An aspartate stands out from a helix of the Pseudomonadota chaperone NapD, a negative charge on a face otherwise rich in leucine and alanine. That helix, its neighboring loops and the edge of a nearby strand form the site for the nanobody examined here.

The target sequence is: MRIASLVVRAKPEHFAELNETLGEIPGVEVHGASAENGRMVLCIEDGEGYSITDSILAVSLAEHVLGATLAYEYTDEGLELLEA

The starting nanobody is: DVQLVESGGGLVQPGGSLRLSCAASGFTFSDYAMGWFRQAPGKEREFIGAIGRNGGTTYYAISERGRFTISRDNSKNTLYLQMNSLRPEDTAVYYCAAIGLRMSGNQLRPEVDYWGQGTLVTVSS

A model of the two together, with the target as the first chain:
């Protein structure tokens, strides 16, 4: 079981679109947004038919996402990320 | 040696379709998310979209407008791009890419680790 929390940076004018498009990515839920700070908080959870790491990658590549920060993760296997 | 070899490019009329393939060798294909990029003459390389390691997640950039579909077959180490309703503006060299997700501190950094040599697609009226 794997769970991650991401903070996404984006311009507030894109939040409505991002709420929809990010929410369509498997396992992704938008849990909050701050227009003042230009940030959205996501929770990404493991599930069937996809990999949480692939969903994290999709968030990081999403249009209008200026950057993404991994704020928290829980896993009994570790995320399959390659070191920089 | 790592190799990504694109094929399926060529001359096609506007409104036509092409299916590009990218054969991978020299690395563990199923460990990588894969992406498609293109570069038109005189322009910067443009991201088209990506597919996750197990094929359950796809993402497409804004320019696709629902005309392109990315798929992969891990048993054949092959990535595909189905292009429909082609326009002259789609003329470009198309590259497949192996994408790694890395961290710099807590910052997520998707990076292309391996590039293909490219295949030319020409859409001519």
């Amino acid at each position: 079981m794997r769970i991650a929390s991401l903070v996404v940076r984006a311009k507030p004018e894109h939040f409505a679109e991002l709420n929809e498009t990010l929410g369509e990515i498997p396992g992704v839920e938008v849990h909050g947004a701050s227009a003042e700070n230009g940030r959205m908080v996501l929770c990404i959870e493991d599930g069937e038919g996809y990999s949480i790491t692939d969903s994290i990658l999709a968030v990081s590549l999403a249009e209008h996402v200026l950057g993404a920060t991994l704020a928290y993760e829980y896993t009994d296997e570790g995320l399959e990320l390659l070191e920089a | 040696d790592v190799q990504l070899v694109e094929s399926g490019g060529g001359l096609v009329q506007p409104g036509g379709s092409l299916r590009l393939s990218c054969a991978a060798s020299g690395f563990t294909f199923s460990d990588y998310a894969m992406g498609w990029f293109r570069q038109a003459p005189g322009k910067e390389r443009e991201f088209i979209g990506a597919i996750g390691r197990n094929g359950g997640t796809t993402y497409y950039a804004i320019s696709e407008r629902g005309r392109f579909t990315i798929s992969r077959d891990n048993s054949k180490n092959t990535l595909y791009l189905q292009m429909n309703s082609l326009r002259p503006e789609d003329t470009a060299v198309y590259y497949c890419a192996a994408i790694g997700l890395r961290m710099s501190g807590n910052q997520l950094r998707p990076e292309v680790d391996y590039w293909g040599q490219g295949t030319l697609v020409t859409v001519s009226s």

All structures and all changes in binding described here come from computation, not experiment. Residues are numbered sequentially along each chain, not by an antibody scheme.

The aspartate is the target's D54. At the start, the binder's CDR2 meets it with a salt bridge from R53 and a nonpolar contact from T57. Further along the helix, the binder's I99 and L101 cover the target's L57, while its F47 and P110 rest against the target's L61. In CDR3, N106 and L108 form main-chain hydrogen bonds with the target's strand at L70 and A68.

The first variant, Q107D in CDR3, ranks about the same as the start. Glutamine hydrogen-bonds to the target's R9 and T69; aspartate keeps only the bond to T69, and the framework's I62 loses touch with the target's E63. A carboxylate near an arginine might be expected to form a salt bridge, but none appears. The swap is not kept.

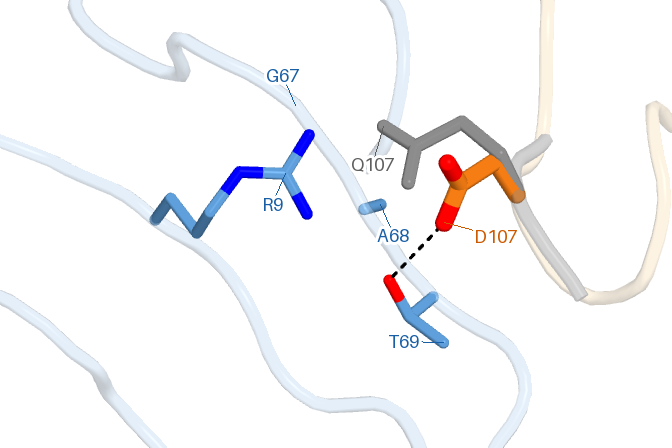
Q107D is shown with the old side chain in gray, the new one in orange, and the target's R9, A68 and T69 in blue. The close-ups each come from a single predicted structure, whose polar contacts are dashed; the description keeps to bonds found in a majority of the models.

R102S, also in CDR3, leaves the ranking essentially unchanged. Neither the long, charged arginine nor the small serine holds a lasting contact with NapD, which probably explains the indifference. The start remains the best design so far.

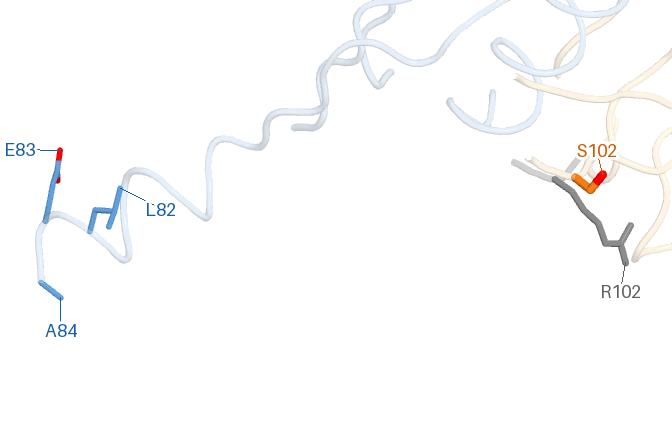
R102S is shown with the target's L82, E83 and A84.

With T57K in CDR2, the design ranks far worse. Threonine lies against the target's D54, whereas the lysine variant cannot be placed on NapD with any certainty. Opposite charges look like a natural match, but the likely difficulty is that a long, charged chain is hard to accommodate where a compact one sat.

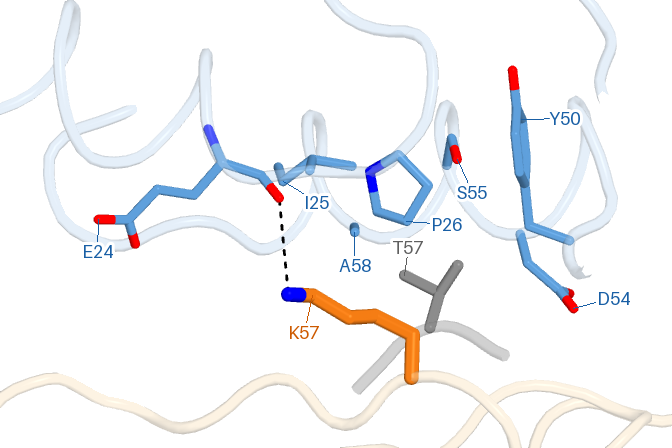
T57K is shown among the target's P26, Y50, D54 and S55.

T57D puts the opposite charge at the same position and ranks worse than the start. It too yields no reliable model of the complex. Repulsion from the target's D54, which threonine touches, may contribute, though the decline with both charges suggests a broader intolerance of charge here. Threonine stays.

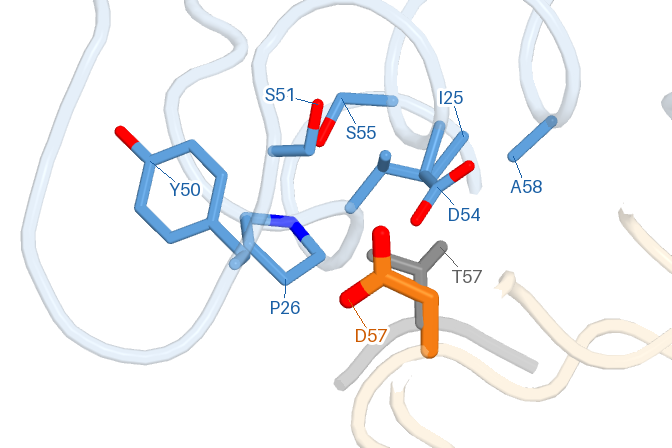
T57D is shown among the target's P26, Y50, D54 and S55.

Lengthening an amide in CDR2, N54Q, makes no real difference to the ranking. The binder's asparagine only grazes the target's G49, Y50, S51 and D54. Glutamine gains a hydrogen bond involving backbone with the target's D54, but the binder's R53 loses its bond to S51. Gain and loss may cancel, and the swap is set aside.

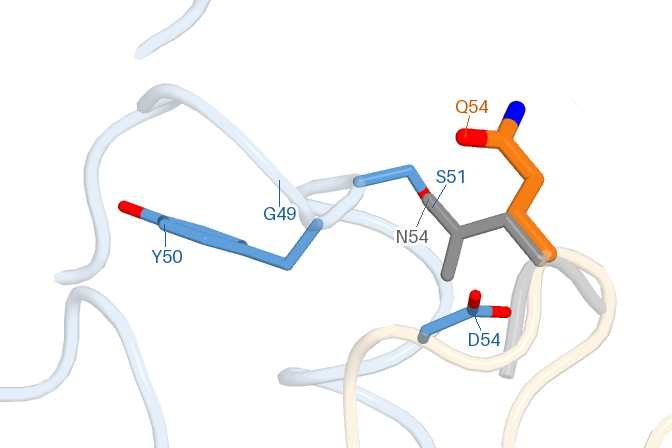
N54Q is shown beside the target's G49, Y50, S51 and D54.

The double variant A50G/R53L ranks worse. In the starting CDR2, A50 only brushes the target's L61, while R53 hydrogen-bonds to S51, lies along T53 and holds D54 through both a salt bridge and a backbone hydrogen bond. The variant has no dependable placement. Leucine's inability to make polar side-chain contacts is a plausible cause, but glycine may also loosen the loop, and the two effects cannot be separated.

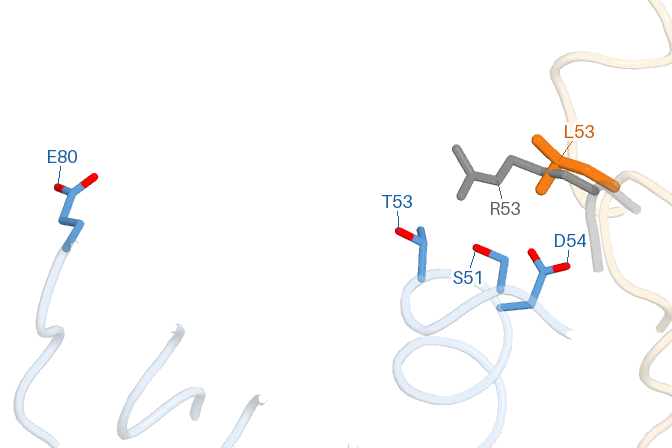
The R53L swap is shown with the target's S51, T53, D54 and E80.

N106I, in CDR3, ranks worse than the start. Asparagine pairs its main chain with that of the target's L70, and with isoleucine the arrangement of the complex becomes uncertain. Backbone hydrogen bonds depend on the local shape of a loop, so a bulky side chain branched next to the backbone may disfavor a shape that asparagine adopts easily.

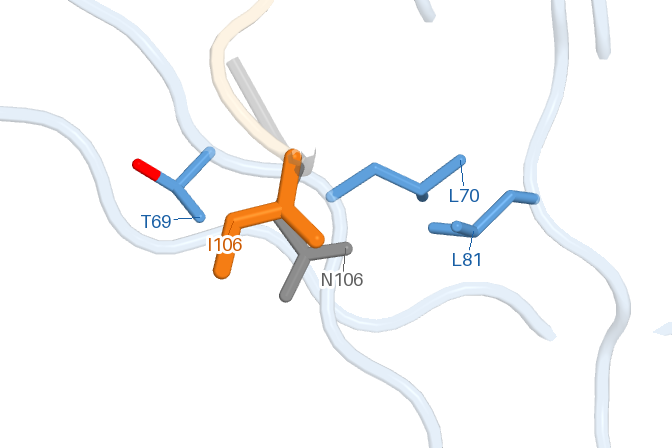
N106I is shown near the target's T69, L70 and L81.

Two residues along, L108V ranks about level with the start. Leucine reaches the target's L6, I56 and A68. The shorter valine gives up that packing but keeps the main-chain hydrogen bond to A68, which suggests that pairing with the strand matters more here than the reach of the side chain. Leucine is retained.

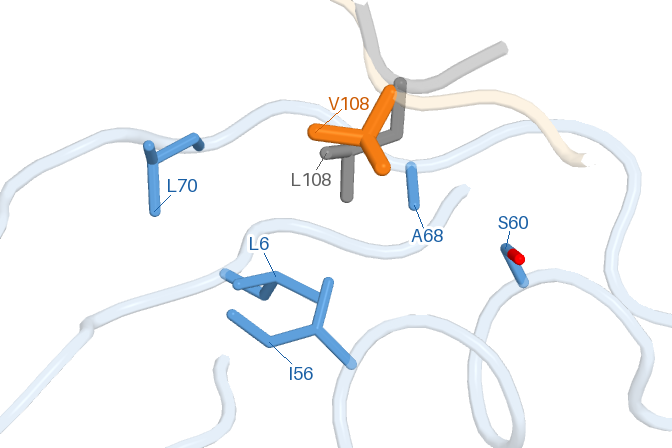
L108V is shown with the target's L6, I56, A68 and L70.

T57V, in CDR2, ranks far better. Threonine rests only on the target's D54, whereas valine fits against P26, Y50, D54 and S55. The two side chains have nearly the same shape, with a methyl group replacing a hydroxyl. The likely lesson is that this niche between loops and helix offers a buried hydroxyl too little in exchange for the water it sheds. This variant becomes the best design so far.

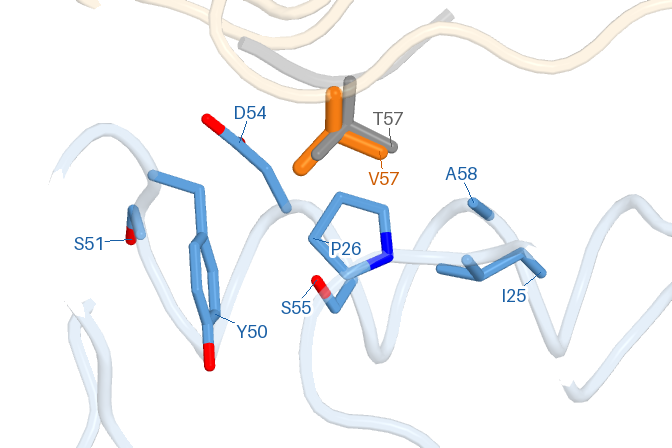
T57V is shown among the target's P26, Y50, D54 and S55.

Added to that design, A33F in CDR1 ranks better. Alanine scarcely reaches the target's L57, but the phenyl ring spreads over D54, L57, A58 and L61, and the binder's N54 gains a hydrogen bond to the backbone of the target's G49. Residues three or four apart share one face of a helix, and the ring appears to cover a largely nonpolar stretch that alanine left open. A33F is carried forward with T57V.

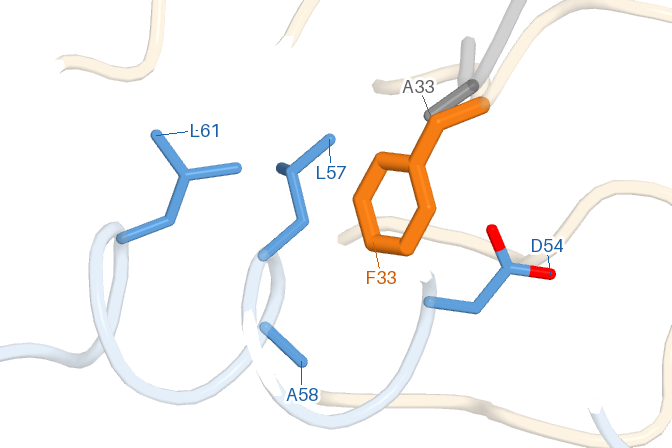
A33F is shown against the target's D54, L57, A58 and L61.

The CDR3 swap L101I ranks far worse than the best design so far. In that design, leucine touches the target's L57 and L81 and pairs its backbone with L82 in the C-terminal tail. Isoleucine touches L57 and L61 and lets go of the tail. The binder's R102 and N106 gain contacts, but its F47 leaves the target's L61, and its R53 and N54 lose hydrogen bonds to S51 and G49. Moving the branch point by one carbon seems to unsettle the fit well beyond the swap.

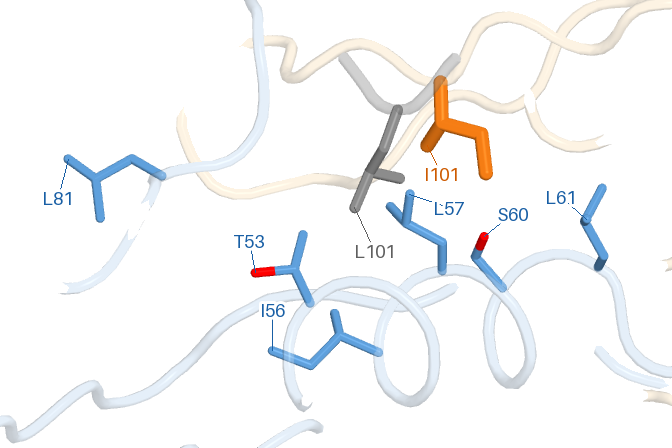
L101I is shown with the target's I56, L57, L61 and L81.

Together, G56I/L101Y rank far worse. In CDR2, isoleucine leans on the target's G49 and Y50, which glycine hardly meets. Tyrosine keeps contact with the target's L57 and adds T53 and A84, but lacks leucine's hold on L81 and L82. Elsewhere the binder's N106 gains the target's T69, and V57 loses S55. The lost tail contacts echo L101I, although either swap could be responsible, and neither is kept.

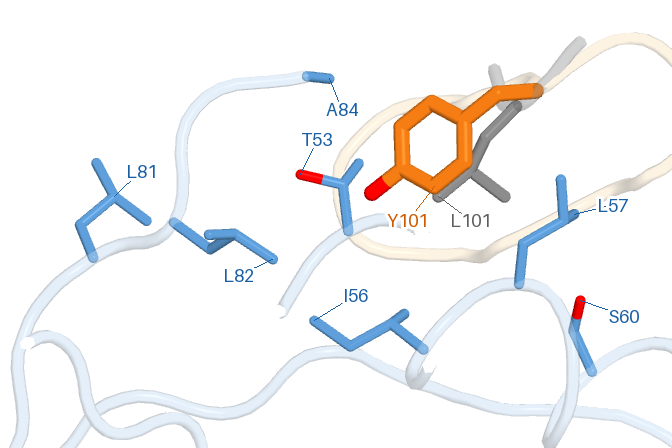
The L101Y swap is shown with the target's T53, L57, L81, L82 and A84.

G56L/L108S, spanning CDR2 and CDR3, ranks far worse and gives no trustworthy structure of the complex. Serine puts a small polar group where leucine meets the target's nonpolar L6, I56 and A68, a harsher change than the tolerated valine. Leucine at binder position 56 meanwhile adds bulk near the target's P26, G49 and Y50 and removes glycine's backbone freedom. Either could account for the decline.

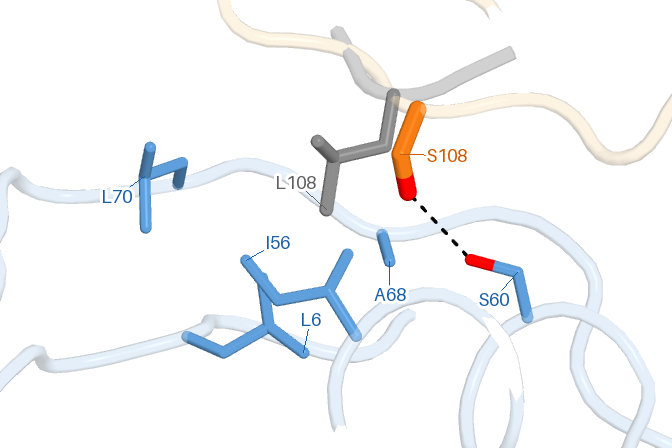
The L108S swap is shown with the target's L6, I56, A68 and L70.

The ranking holds about steady with M103L in CDR3. Methionine touches the target's L70 and L81; leucine keeps only L70, while the binder's L101 picks up the target's I56. This looks like an even trade of nonpolar contacts, and the best design so far is unchanged.

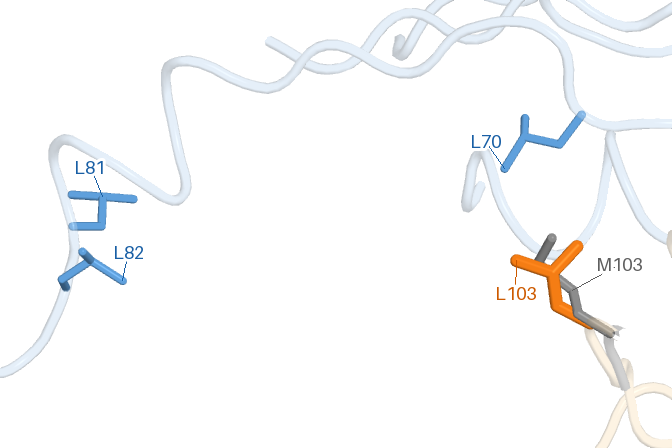
M103L is shown beside the target's L70, L81 and L82.

V57I adds a single carbon in CDR2 and ranks far worse. Isoleucine meets the same target residues as valine: P26, Y50, D54 and S55. The losses lie elsewhere, as the binder's N54, Y59 and I99 part from the target's G49, I25 and L61 respectively, although M103 gains L82. Valine probably fills the niche already, so that extra bulk displaces its neighbors, a reading that also fits the lysine result. Valine stays.

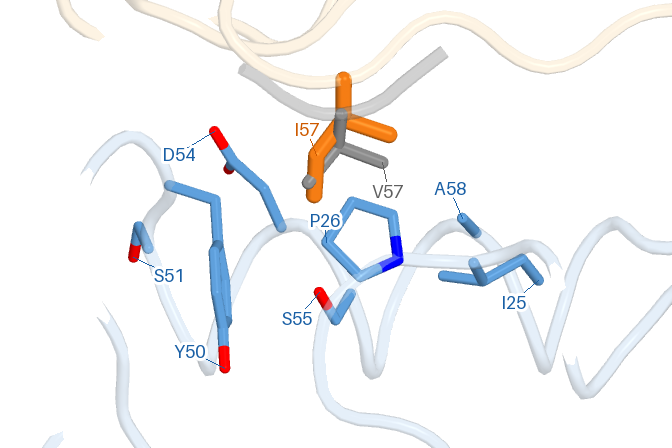
V57I is shown among the target's I25, P26, Y50, D54 and S55.

M103F ranks on a par with the best design so far. Like leucine at this CDR3 position, phenylalanine keeps methionine's contact with the target's L70 and drops L81, while the binder's L108 gains the target's S60. An aromatic ring apparently finds little extra to cover here, and it is not adopted.

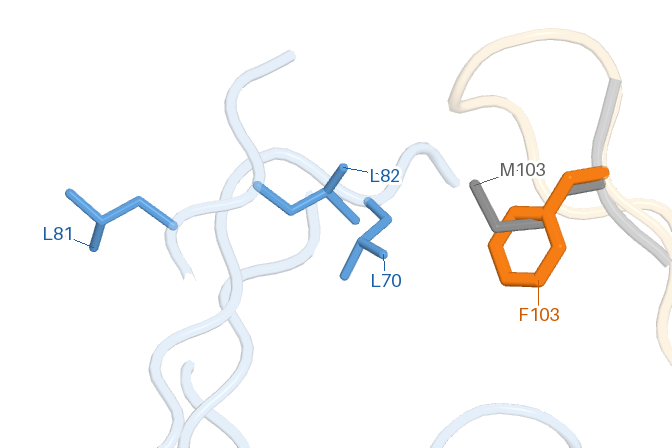
M103F is shown beside the target's L70, L81 and L82.

At the base of CDR3, I99M ranks worse. Both side chains rest on the target's L61, and the binder's L101 even gains the target's I56, so the contacts do not explain the decline. One possibility is that flexible methionine costs more to hold in place than branched isoleucine, which is retained.

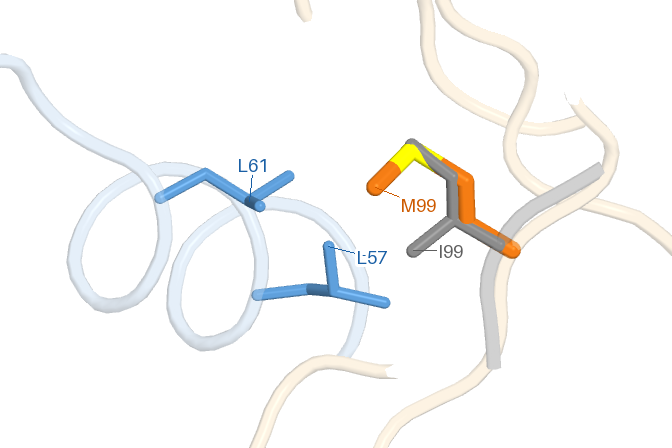
I99M is shown with the target's L57 and L61.

The variant Y59N/L108Y ranks far worse. In CDR2, Y59 lies against the target's I25 and A62 and hydrogen-bonds to the backbone of E63; asparagine replaces all this with a bond to the backbone of A58. In CDR3, the new tyrosine keeps leucine's contacts and adds the target's L70. The binder's V57 also loses the target's S55. The contacts point toward the missing ring at position 59, but crowding at 108 cannot be excluded.

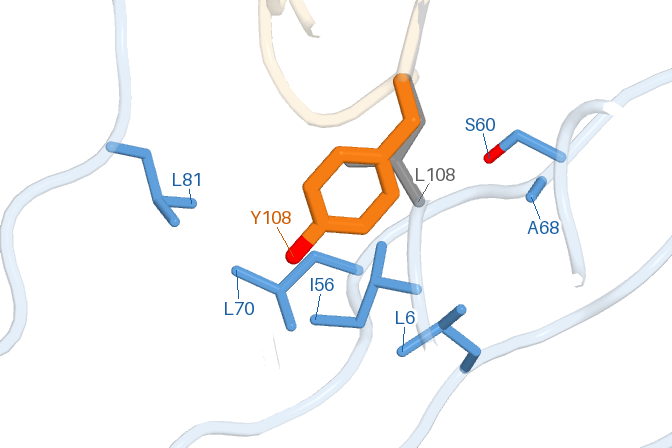
The L108Y swap is shown with the target's L6, I56, A68 and L70.

R53S/M103V shortens a side chain in each of CDR2 and CDR3, and ranks better. Serine gives up arginine's salt bridges to the target's D54 and E80 and its hydrogen bond to S51, but holds D54 through both backbone and side-chain hydrogen bonds. Valine makes no lasting contact where methionine touched the target's L70 and L81, and the binder's L108 now reaches L70. A short hydroxyl may satisfy the aspartate at less cost than a flexible arginine, or valine may give CDR3 room to settle. Neither swap is tested alone, so the gain belongs to the pair, and both are kept.

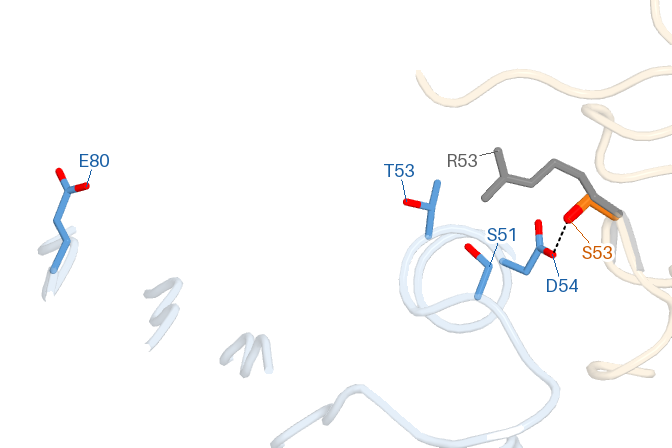
The R53S swap is shown with the target's S51, T53, D54 and E80.

The best design overall carries A33F/R53S/T57V/M103V. It ranks far better than the start, and its interface is predicted with confidence.

Its sequence is: DVQLVESGGGLVQPGGSLRLSCAASGFTFSDYFMGWFRQAPGKEREFIGAIGSNGGVTYYAISERGRFTISRDNSKNTLYLQMNSLRPEDTAVYYCAAIGLRVSGNQLRPEVDYWGQGTLVTVSS

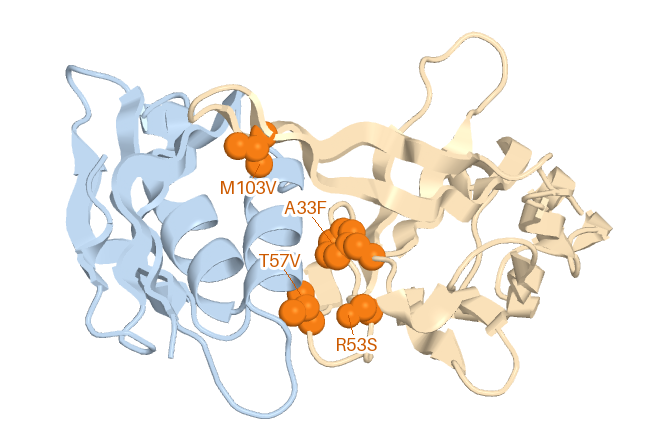
The final complex is shown with the target in pale blue, the binder in pale orange, and the side chains that differ from the start as orange spheres.

Against this face of NapD, the predictions favor a binder that covers the helix with well-fitted nonpolar side chains. An aromatic ring at binder position 33 spans the target's D54, L57, A58 and L61. The binder's F47, I99 and P110 gather around the target's L61, and its L101 lies on L57. Shape counts as well as hydrophobicity, since methionine at 99 ranks worse and isoleucine at 101 far worse. Binder position 57, between the target's P26 and D54, does best with valine, which is compact, branched and nonpolar.

The favored polar contacts are hydrogen bonds from binder position 53 to the target's D54, from Y59 to the backbone of the target's E63, and from the main chain of N106 and L108 to the target's strand. A salt bridge to D54 is not required, as serine serves at 53 when accompanied by valine at 103. Position 108 accepts leucine or valine, and binder positions 54, 102, 103 and 107 tolerate the swaps tried.

The predictions argue against charge or extra bulk at binder position 57 and against isoleucine at 101 or 106. With less certainty, because the evidence comes from paired swaps, they also discourage enlarging G56, putting leucine at 53, removing the ring of Y59, and placing tyrosine at 101 or either serine or tyrosine at 108.